# Changing a nanobody against an ABM domain-containing protein

Target, an ABM domain-containing protein from Burkholderiales: MITFVRRVRMRNGHFDEALRLLRQRVDYLWDQHGLKLELKIRFGGPVGEVALVSHHRDAAELEHLRQKLMFDAGSNQLLRALSEVTLAGETRDEIWMD

Starting nanobody, numbered sequentially along the chain: QVQLQESGGGLVQAGDSLRLSCAASGRTSRIQAAGWFRQAPGKEREFVAGILWRDPRTHYADFVKGRFTISRDNVKNTVYLQMNSLKPEDTAVYYCAAIVLLDDTDLDLYYFYWGQGTQVTVSS

Modelled complex:
């Protein structure tokens, strides 16, 4: 079992739009791919930091999903909108094992 | 700056086969993947099949698995969709897409180049 965490910084002045788009992406990935992506807002850290958390059986399952999302134009449109309201260079990905 | 040209569409009978081709030209060195999508009248464009450019792993929509096969010719920069056991429900305009990573966002954001489309019509 592995846990994937993507930490993202929302752009100052755009938190409401960024959160709206992030929730829209959470719903989209559940509806289209059955992926449960959890949105968490960091308490006690940098203002505007959020985490997107998902759980997978192993690294191969995560990689298979990443490849499927590559071909999902709707998912990509949501990411394009998010890129306008998040800070480039501030995204951090983590993979944790049991 | 990738140009895509589809070919191989046409009118066929249910149960027939067709082979679609998609030739890529221009700045093809940055292509990460290519795929086929389709759009029937009054419906949204939907994914059919995809193939990674460097590691030829394939992905298929649930409705076409087992009937269609995507493949690639490295020398010709061409992607194929072999379509067997065609059904009237497969009638659509089929679009080729080339997928390039936009790595300046850190979000795994991809840019899609689209072809003009080729019509596939399956009569009963």
């Amino acid at each position: 079992m592995i846990t994937f965490v993507r930490r993202v910084r929302m752009r100052n002045g755009h938190f409401d739009e960024a959160l709206r788009l992030l929730r829209q992406r959470v719903d989209y990935l559940w509806d289209q791919h059955g992926l449960k992506l959890e949105l968490k807002i960091r308490f006690g850290g940098p203002v505007g930091e959020v985490a997107l958390v998902s759980h997978h059986r192993d690294a191969a399952e995560l990689e298979h999903l990443r490849q499927k999302l590559m071909f999902d134009a709707g998912s990509n449109q949501l990411l394009r909108a998010l890129s306008e309201v998040t800070l480039a260079g501030e995204t951090r990905d983590e993979i944790w094992m049991d | 700056q990738v140009q895509l040209q589809e070919s191989g569409g046409g009118l066929v009978q249910a149960g027939d086969s067709l082979r679609l081709s998609c030739a890529a030209s221009g700045r093809t060195s940055r292509i990460q993947a290519a795929g086929w999508f389709r759009q029937a009248p009054g419906k949204e464009r939907e994914f059919v099949a995809g193939i990674l450019w460097r590691d030829p792993r394939t992905h298929y929509a649930d409705f076409v698995k087992g009937r269609f096969t995507i493949s690639r010719d490295n020398v010709k920069n061409t992607v194929y969709l072999q379509m067997n056991s065609l059904k009237p429900e497969d009638t659509a305009v089929y679009y080729c897409a080339a997928i390039v990573l936009l790595d300046d966002t850190d979000l795994d954001l991809y840019y899609f180049y689209w072809g003009q489309g080729t019509q596939v019509t399956v009569s009963s």

All structures and outcomes here come from a model that predicts and scores the interface, not from measurement.

## Variant 1

What happens on changing the nanobody's arginine 57 to glycine, aspartate 108 to serine and phenylalanine 112 to valine?

Predicted affinity decreases sharply, so the starting design remains the reference. The variant cannot be placed reliably. Serine cannot keep Asp108's salt bridge to target Arg6, and valine probably covers less of target Phe71, Ala73 and Asn76 than Phe112 does.

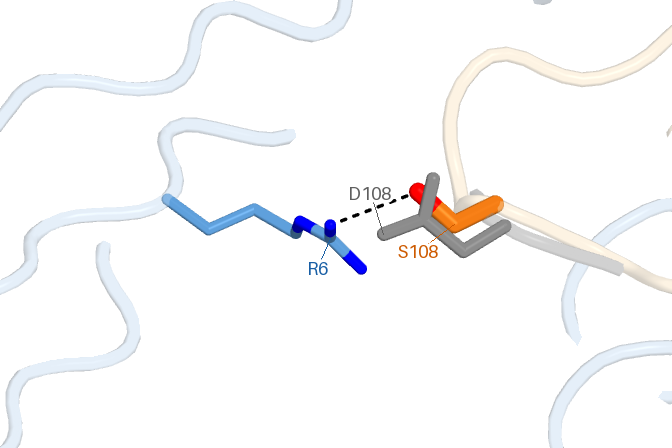
Aspartate 108 to serine beside target Arg6, with the old side chain gray, the new orange and the target blue. Throughout, dashed lines are the polar contacts of just the one model drawn; the discussion ignores those that don't recur across predictions.

## Variant 2

How do leucine 52 to phenylalanine, aspartate 106 to glutamate and tyrosine 110 to aspartate fare?

Computed binding goes down steeply, and no dependable structure emerges. In the reference, Leu52 and Tyr110 both touch target Met70, while Asp106 hydrogen-bonds to the backbone of target Gly89. Bulk or charge beside the methionine could hurt, as could the longer acid.

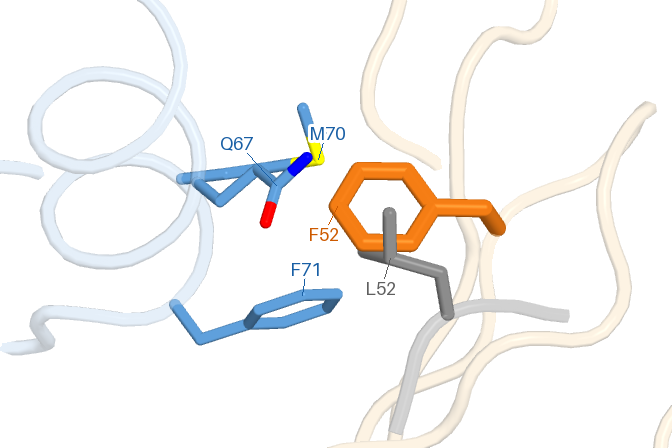
Leucine 52 to phenylalanine, with target Gln67, Met70 and Phe71.

## Variant 3

What follows from isoleucine 51 to leucine, leucine 107 to phenylalanine and leucine 109 to isoleucine?

The variant scores about level with the reference, which stays. Phe107 keeps target Leu82 and Ser83 and also reaches Arg6, Val8 and Leu79. That gain may be offset as Ile109 leaves target Asn76 and Asp108 loses its salt bridge.

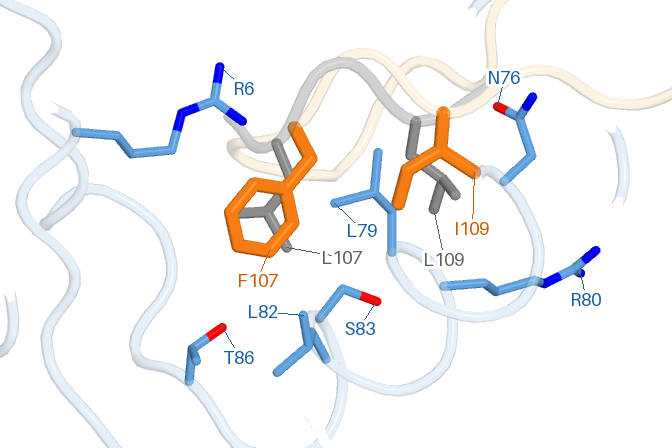
Leucine 107 to phenylalanine and leucine 109 to isoleucine, near target Arg6, Leu79 and Leu82.

## Variant 4

What about arginine 57 to threonine, leucine 107 to tyrosine and phenylalanine 112 to leucine?

The predicted effect is negative. Tyr107 gains a hydrogen bond to target Thr86, but Leu112 retains only target Ala73, giving up Phe71 and Asn76. The missing ring may matter, although Asp108's salt bridge also disappears.

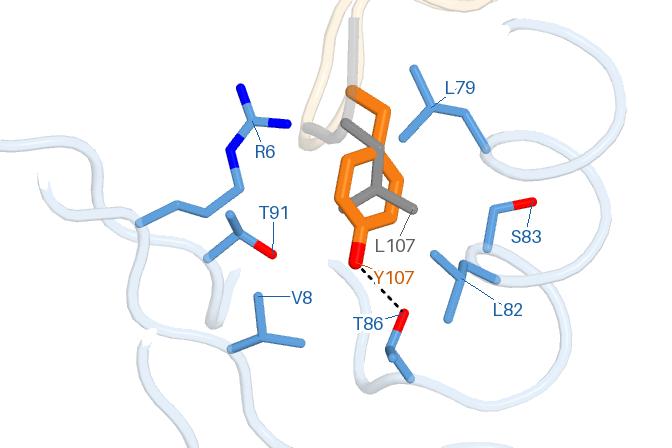
Leucine 107 to tyrosine among target Arg6, Leu82 and Thr86.

## Variant 5

Where do alanine 33 to serine, alanine 34 to valine and leucine 109 to valine lead?

Predicted affinity increases, and this becomes the reference. Ser33 still meets target Phe71, which Val34 only grazes. Val109 keeps target Leu79 and Arg80 but releases Asn76. Nearby, Asp106 gains a hydrogen bond to the backbone of target Glu90, and Leu107 reaches target Thr91. The smaller valine may let the binder's CDR3 loop settle, though no change is tested alone.

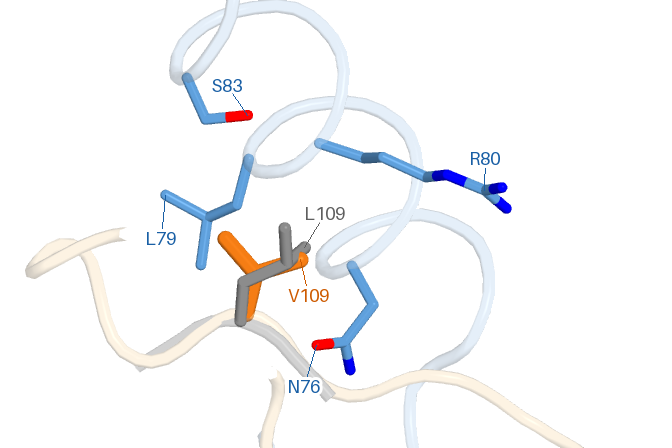
Leucine 109 to valine, with target Asn76, Leu79 and Arg80.

## Variant 6

What is the effect of glutamine 32 to asparagine, serine 33 to glycine and isoleucine 99 to valine?

Computed binding goes up, making this the new reference. Gly33 largely withdraws from target Phe71, while Val99 keeps that ring and, like Leu52, regains target Met70. Asn32 stays peripheral. Smaller side chains plausibly let this hydrophobic patch fit more closely.

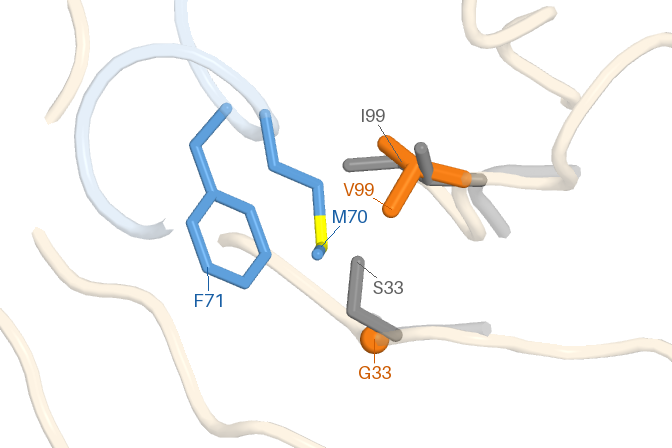
Isoleucine 99 to valine and serine 33 to glycine, facing target Met70 and Phe71.

## Variant 7

How does the design respond to leucine 102 to phenylalanine, aspartate 104 to glutamate and leucine 107 to phenylalanine?

It scores far below the reference. There, Leu102 lies against target Arg80 and Asp104 forms a salt bridge with it; neither replacement holds a stable contact. Phe107 spreads further but loses the backbone hydrogen bond to target Arg6. Since variant 3 tolerates Phe107, the Arg80 losses seem the likelier cause.

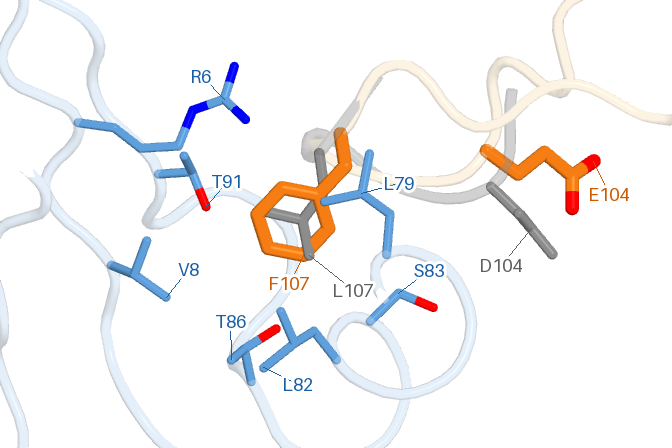
Leucine 107 to phenylalanine and aspartate 104 to glutamate, with target Arg6, Val8 and Leu82.

## Variant 8

What comes of leucine 52 to valine, leucine 102 to tyrosine and aspartate 106 to asparagine?

The predicted effect is strongly negative. Asp106 hydrogen-bonds to the backbone of target Gly89, Glu90 and Thr91, whereas Asn106 merely rests on Thr91. A carboxylate probably suits those backbone amides better. Val52 also loses target Met70, and binder positions 102 and 104 release Arg80.

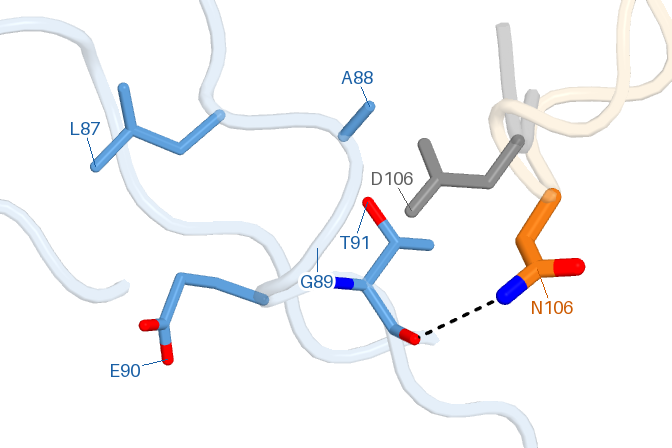
Aspartate 106 to asparagine beside the target loop from Leu87 to Thr91.

## Variant 9

What if the changes are glycine 50 to leucine, aspartate 106 to asparagine and aspartate 108 to serine?

Predicted affinity decreases greatly, with no trustworthy placement. The binder gives up the charges facing the target's Gly89 loop and Arg6, and Leu50 may crowd target Phe71, which glycine only brushes.

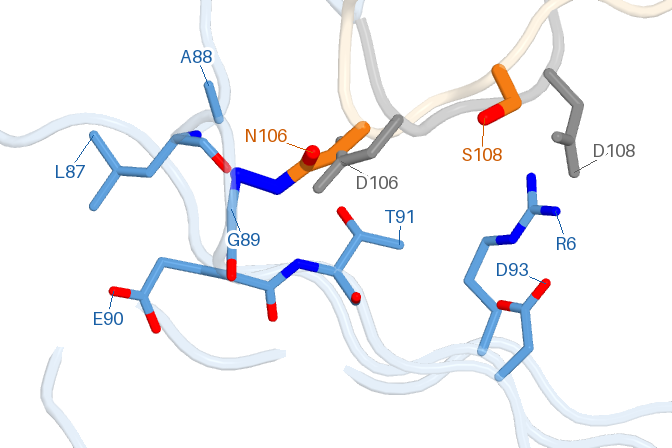
Aspartate 106 to asparagine and aspartate 108 to serine, with target Arg6, Gly89 and Thr91.

## Variant 10

How do leucine 102 to phenylalanine, leucine 107 to arginine and aspartate 108 to glutamate compare with the reference?

Together they score far below it. Glu108 preserves the salt bridge to target Arg6, but Arg107 abandons target Leu82, Ser83 and Thr91, suggesting that charge suits this site poorly. Binder positions 102 and 104 again lose target Arg80.

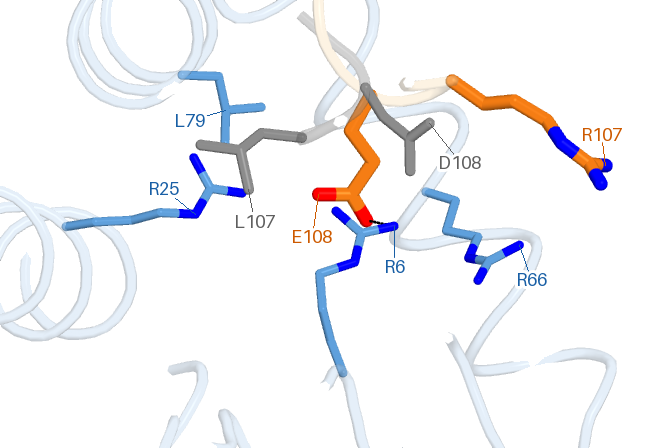
Leucine 107 to arginine and aspartate 108 to glutamate near target Arg6 and Leu79, with the old binder overlaid on the new pose.

## Variant 11

What results from leucine 52 to tyrosine, threonine 105 to serine and aspartate 108 to proline?

Computed binding goes down markedly. Tyr52 keeps leucine's partners, yet binder His59 loses target His64 and Gln67, perhaps displaced by the larger ring. Pro108 touches target Arg6 but cannot pair with its charge.

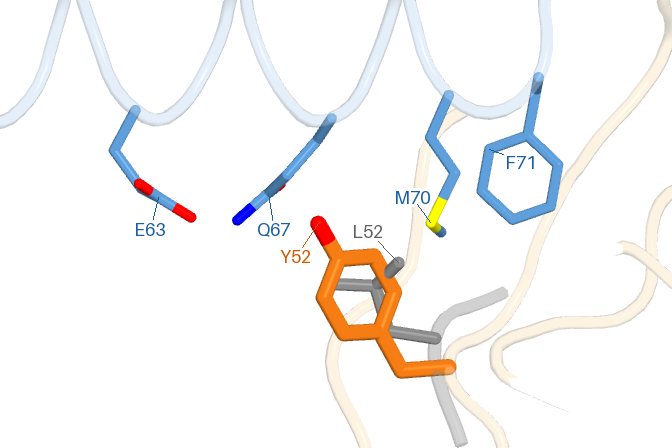
Leucine 52 to tyrosine, with target Gln67, Met70 and Phe71.

## Variant 12

What do glycine 50 to alanine, leucine 52 to threonine and phenylalanine 112 to tyrosine do?

Predicted affinity decreases. Ala50 now meets target Phe71, and Tyr112 adds hydrogen bonds to the backbone of target Met70 and Asp72. However, Thr52 loses target Met70 and Asp104 loses its salt bridge, which may outweigh those gains.

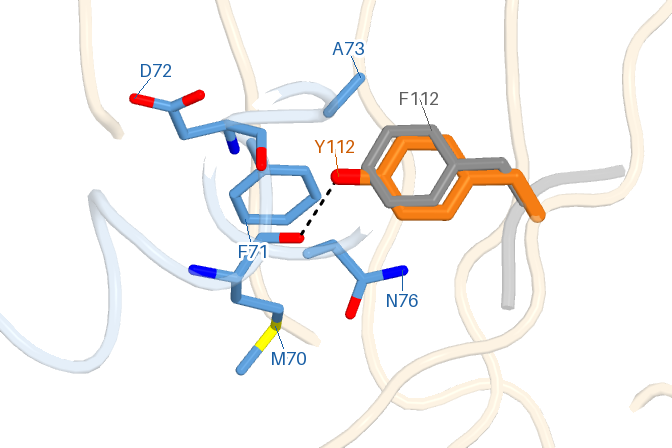
Phenylalanine 112 to tyrosine beside target Met70, Phe71 and Asp72.

## Variant 13

What about valine 34 to alanine, aspartate 55 to serine and proline 56 to glycine?

Computed binding is essentially unchanged, and the reference is kept. Binder position 34 only skims target Phe71 either way, and positions 55 and 56 make no lasting contact. This suggests that Val34 contributes little to variant 5's gain.

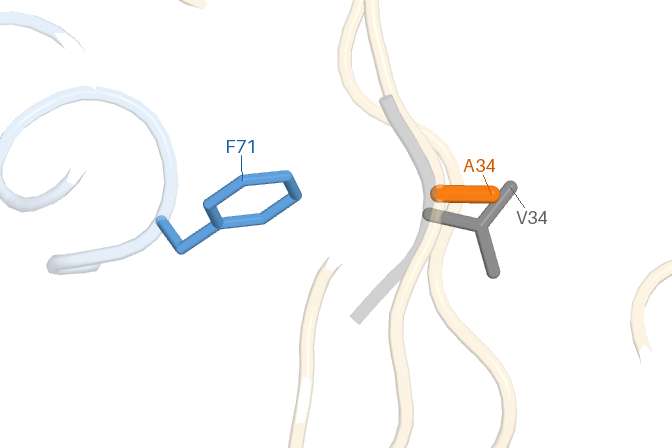
Valine 34 to alanine near target Phe71.

## Variant 14

How do valine 99 to isoleucine, aspartate 106 to threonine and leucine 107 to lysine perform?

The variant scores below the reference. Ile99 keeps valine's contacts, but Thr106 loses the hydrogen bonds to the target loop, and Lys107 leaves target Leu82 and Ser83 for Asp93. These losses, along with those of Leu102 and Asp104 at target Arg80, probably explain the drop.

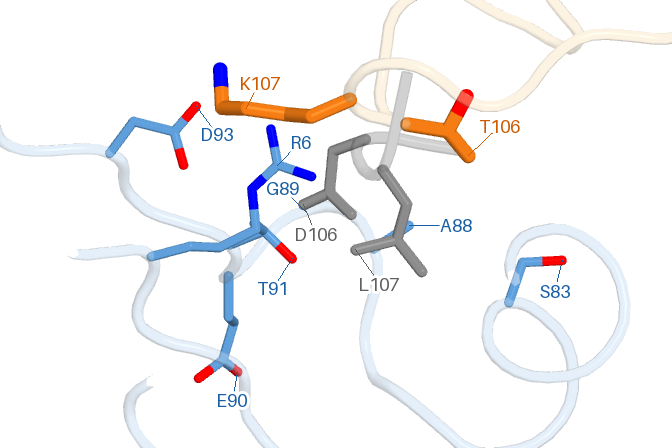
Leucine 107 to lysine and aspartate 106 to threonine, with target Ala88, Thr91 and Asp93.

## Variant 15

What follows from leucine 102 to methionine, aspartate 104 to threonine and aspartate 108 to histidine?

Computed binding goes down. Met102 and Thr104 both let go of target Arg80, and His108 offers target Arg6 a hydrogen bond in place of a salt bridge. These arginines appear to prefer acidic partners.

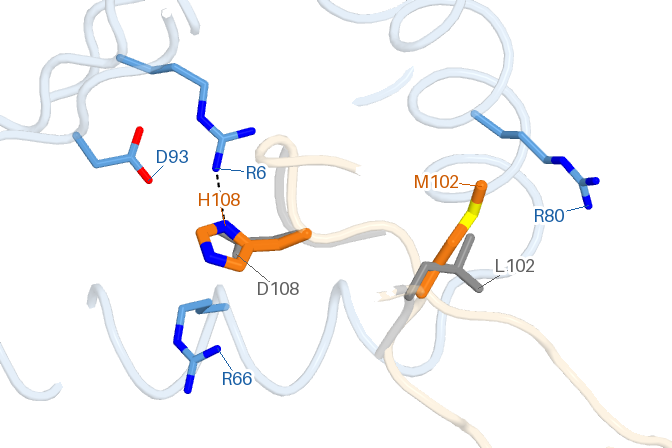
Aspartate 108 to histidine and leucine 102 to methionine, with target Arg6, Arg80 and Asp93.

## Variant 16

What happens with glycine 50 to valine, histidine 59 to tryptophan and threonine 105 to serine?

The predicted effect is large and negative, and the modelled complex is too uncertain to interpret. In the reference, His59 lies along target His64, Gln67 and Lys68, hydrogen-bonding to Gln67. Tryptophan may not fit there, and Val50 may crowd target Phe71.

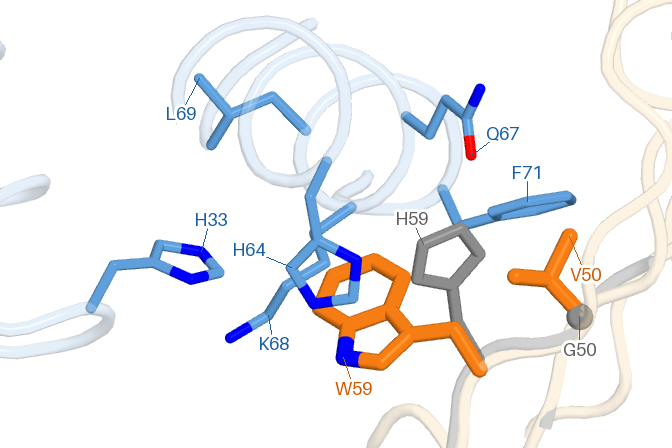
Histidine 59 to tryptophan and glycine 50 to valine, overlaid on the reference pose near target His64, Gln67 and Phe71.

## What the target wants

Variant 6 is the best design and scores far above the start. It carries Asn32, Gly33, Val34, Val99 and Val109.

Its sequence: QVQLQESGGGLVQAGDSLRLSCAASGRTSRINGVGWFRQAPGKEREFVAGILWRDPRTHYADFVKGRFTISRDNVKNTVYLQMNSLKPEDTAVYYCAAVVLLDDTDLDVYYFYWGQGTQVTVSS

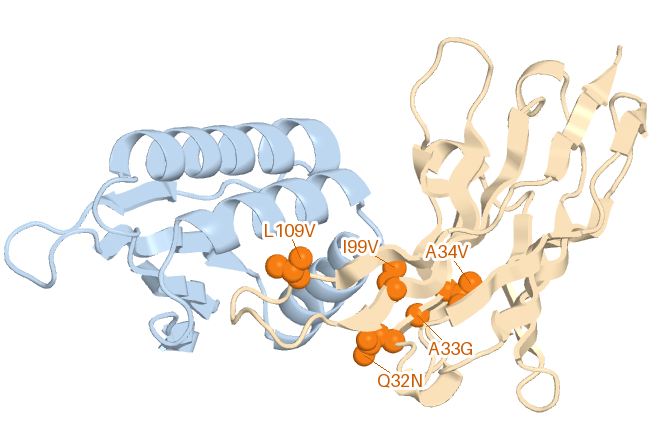
The final complex, with the target pale blue, the binder pale orange and side chains that differ from the start as orange spheres.

Because changes always come in groups, preferences at single positions are inferences. Around target Met70 and Phe71, the predictions favor a hydrophobic surface of binder Phe47, Leu52, Val99, Tyr110 and Phe112, with small residues at 33 and 50 and His59 alongside at target Gln67.

In CDR3, they favor Leu102, Asp104 and a compact Val109 at target Arg80, Asp106 at the backbone of target Gly89 to Thr91, a hydrophobic residue 107 at target Leu82, and Asp108 at target Arg6.

They disfavor combinations that replace those aspartates or Leu52, put positive charge at 107, or add bulk at 50, 59 or 102, even when new contacts appear elsewhere.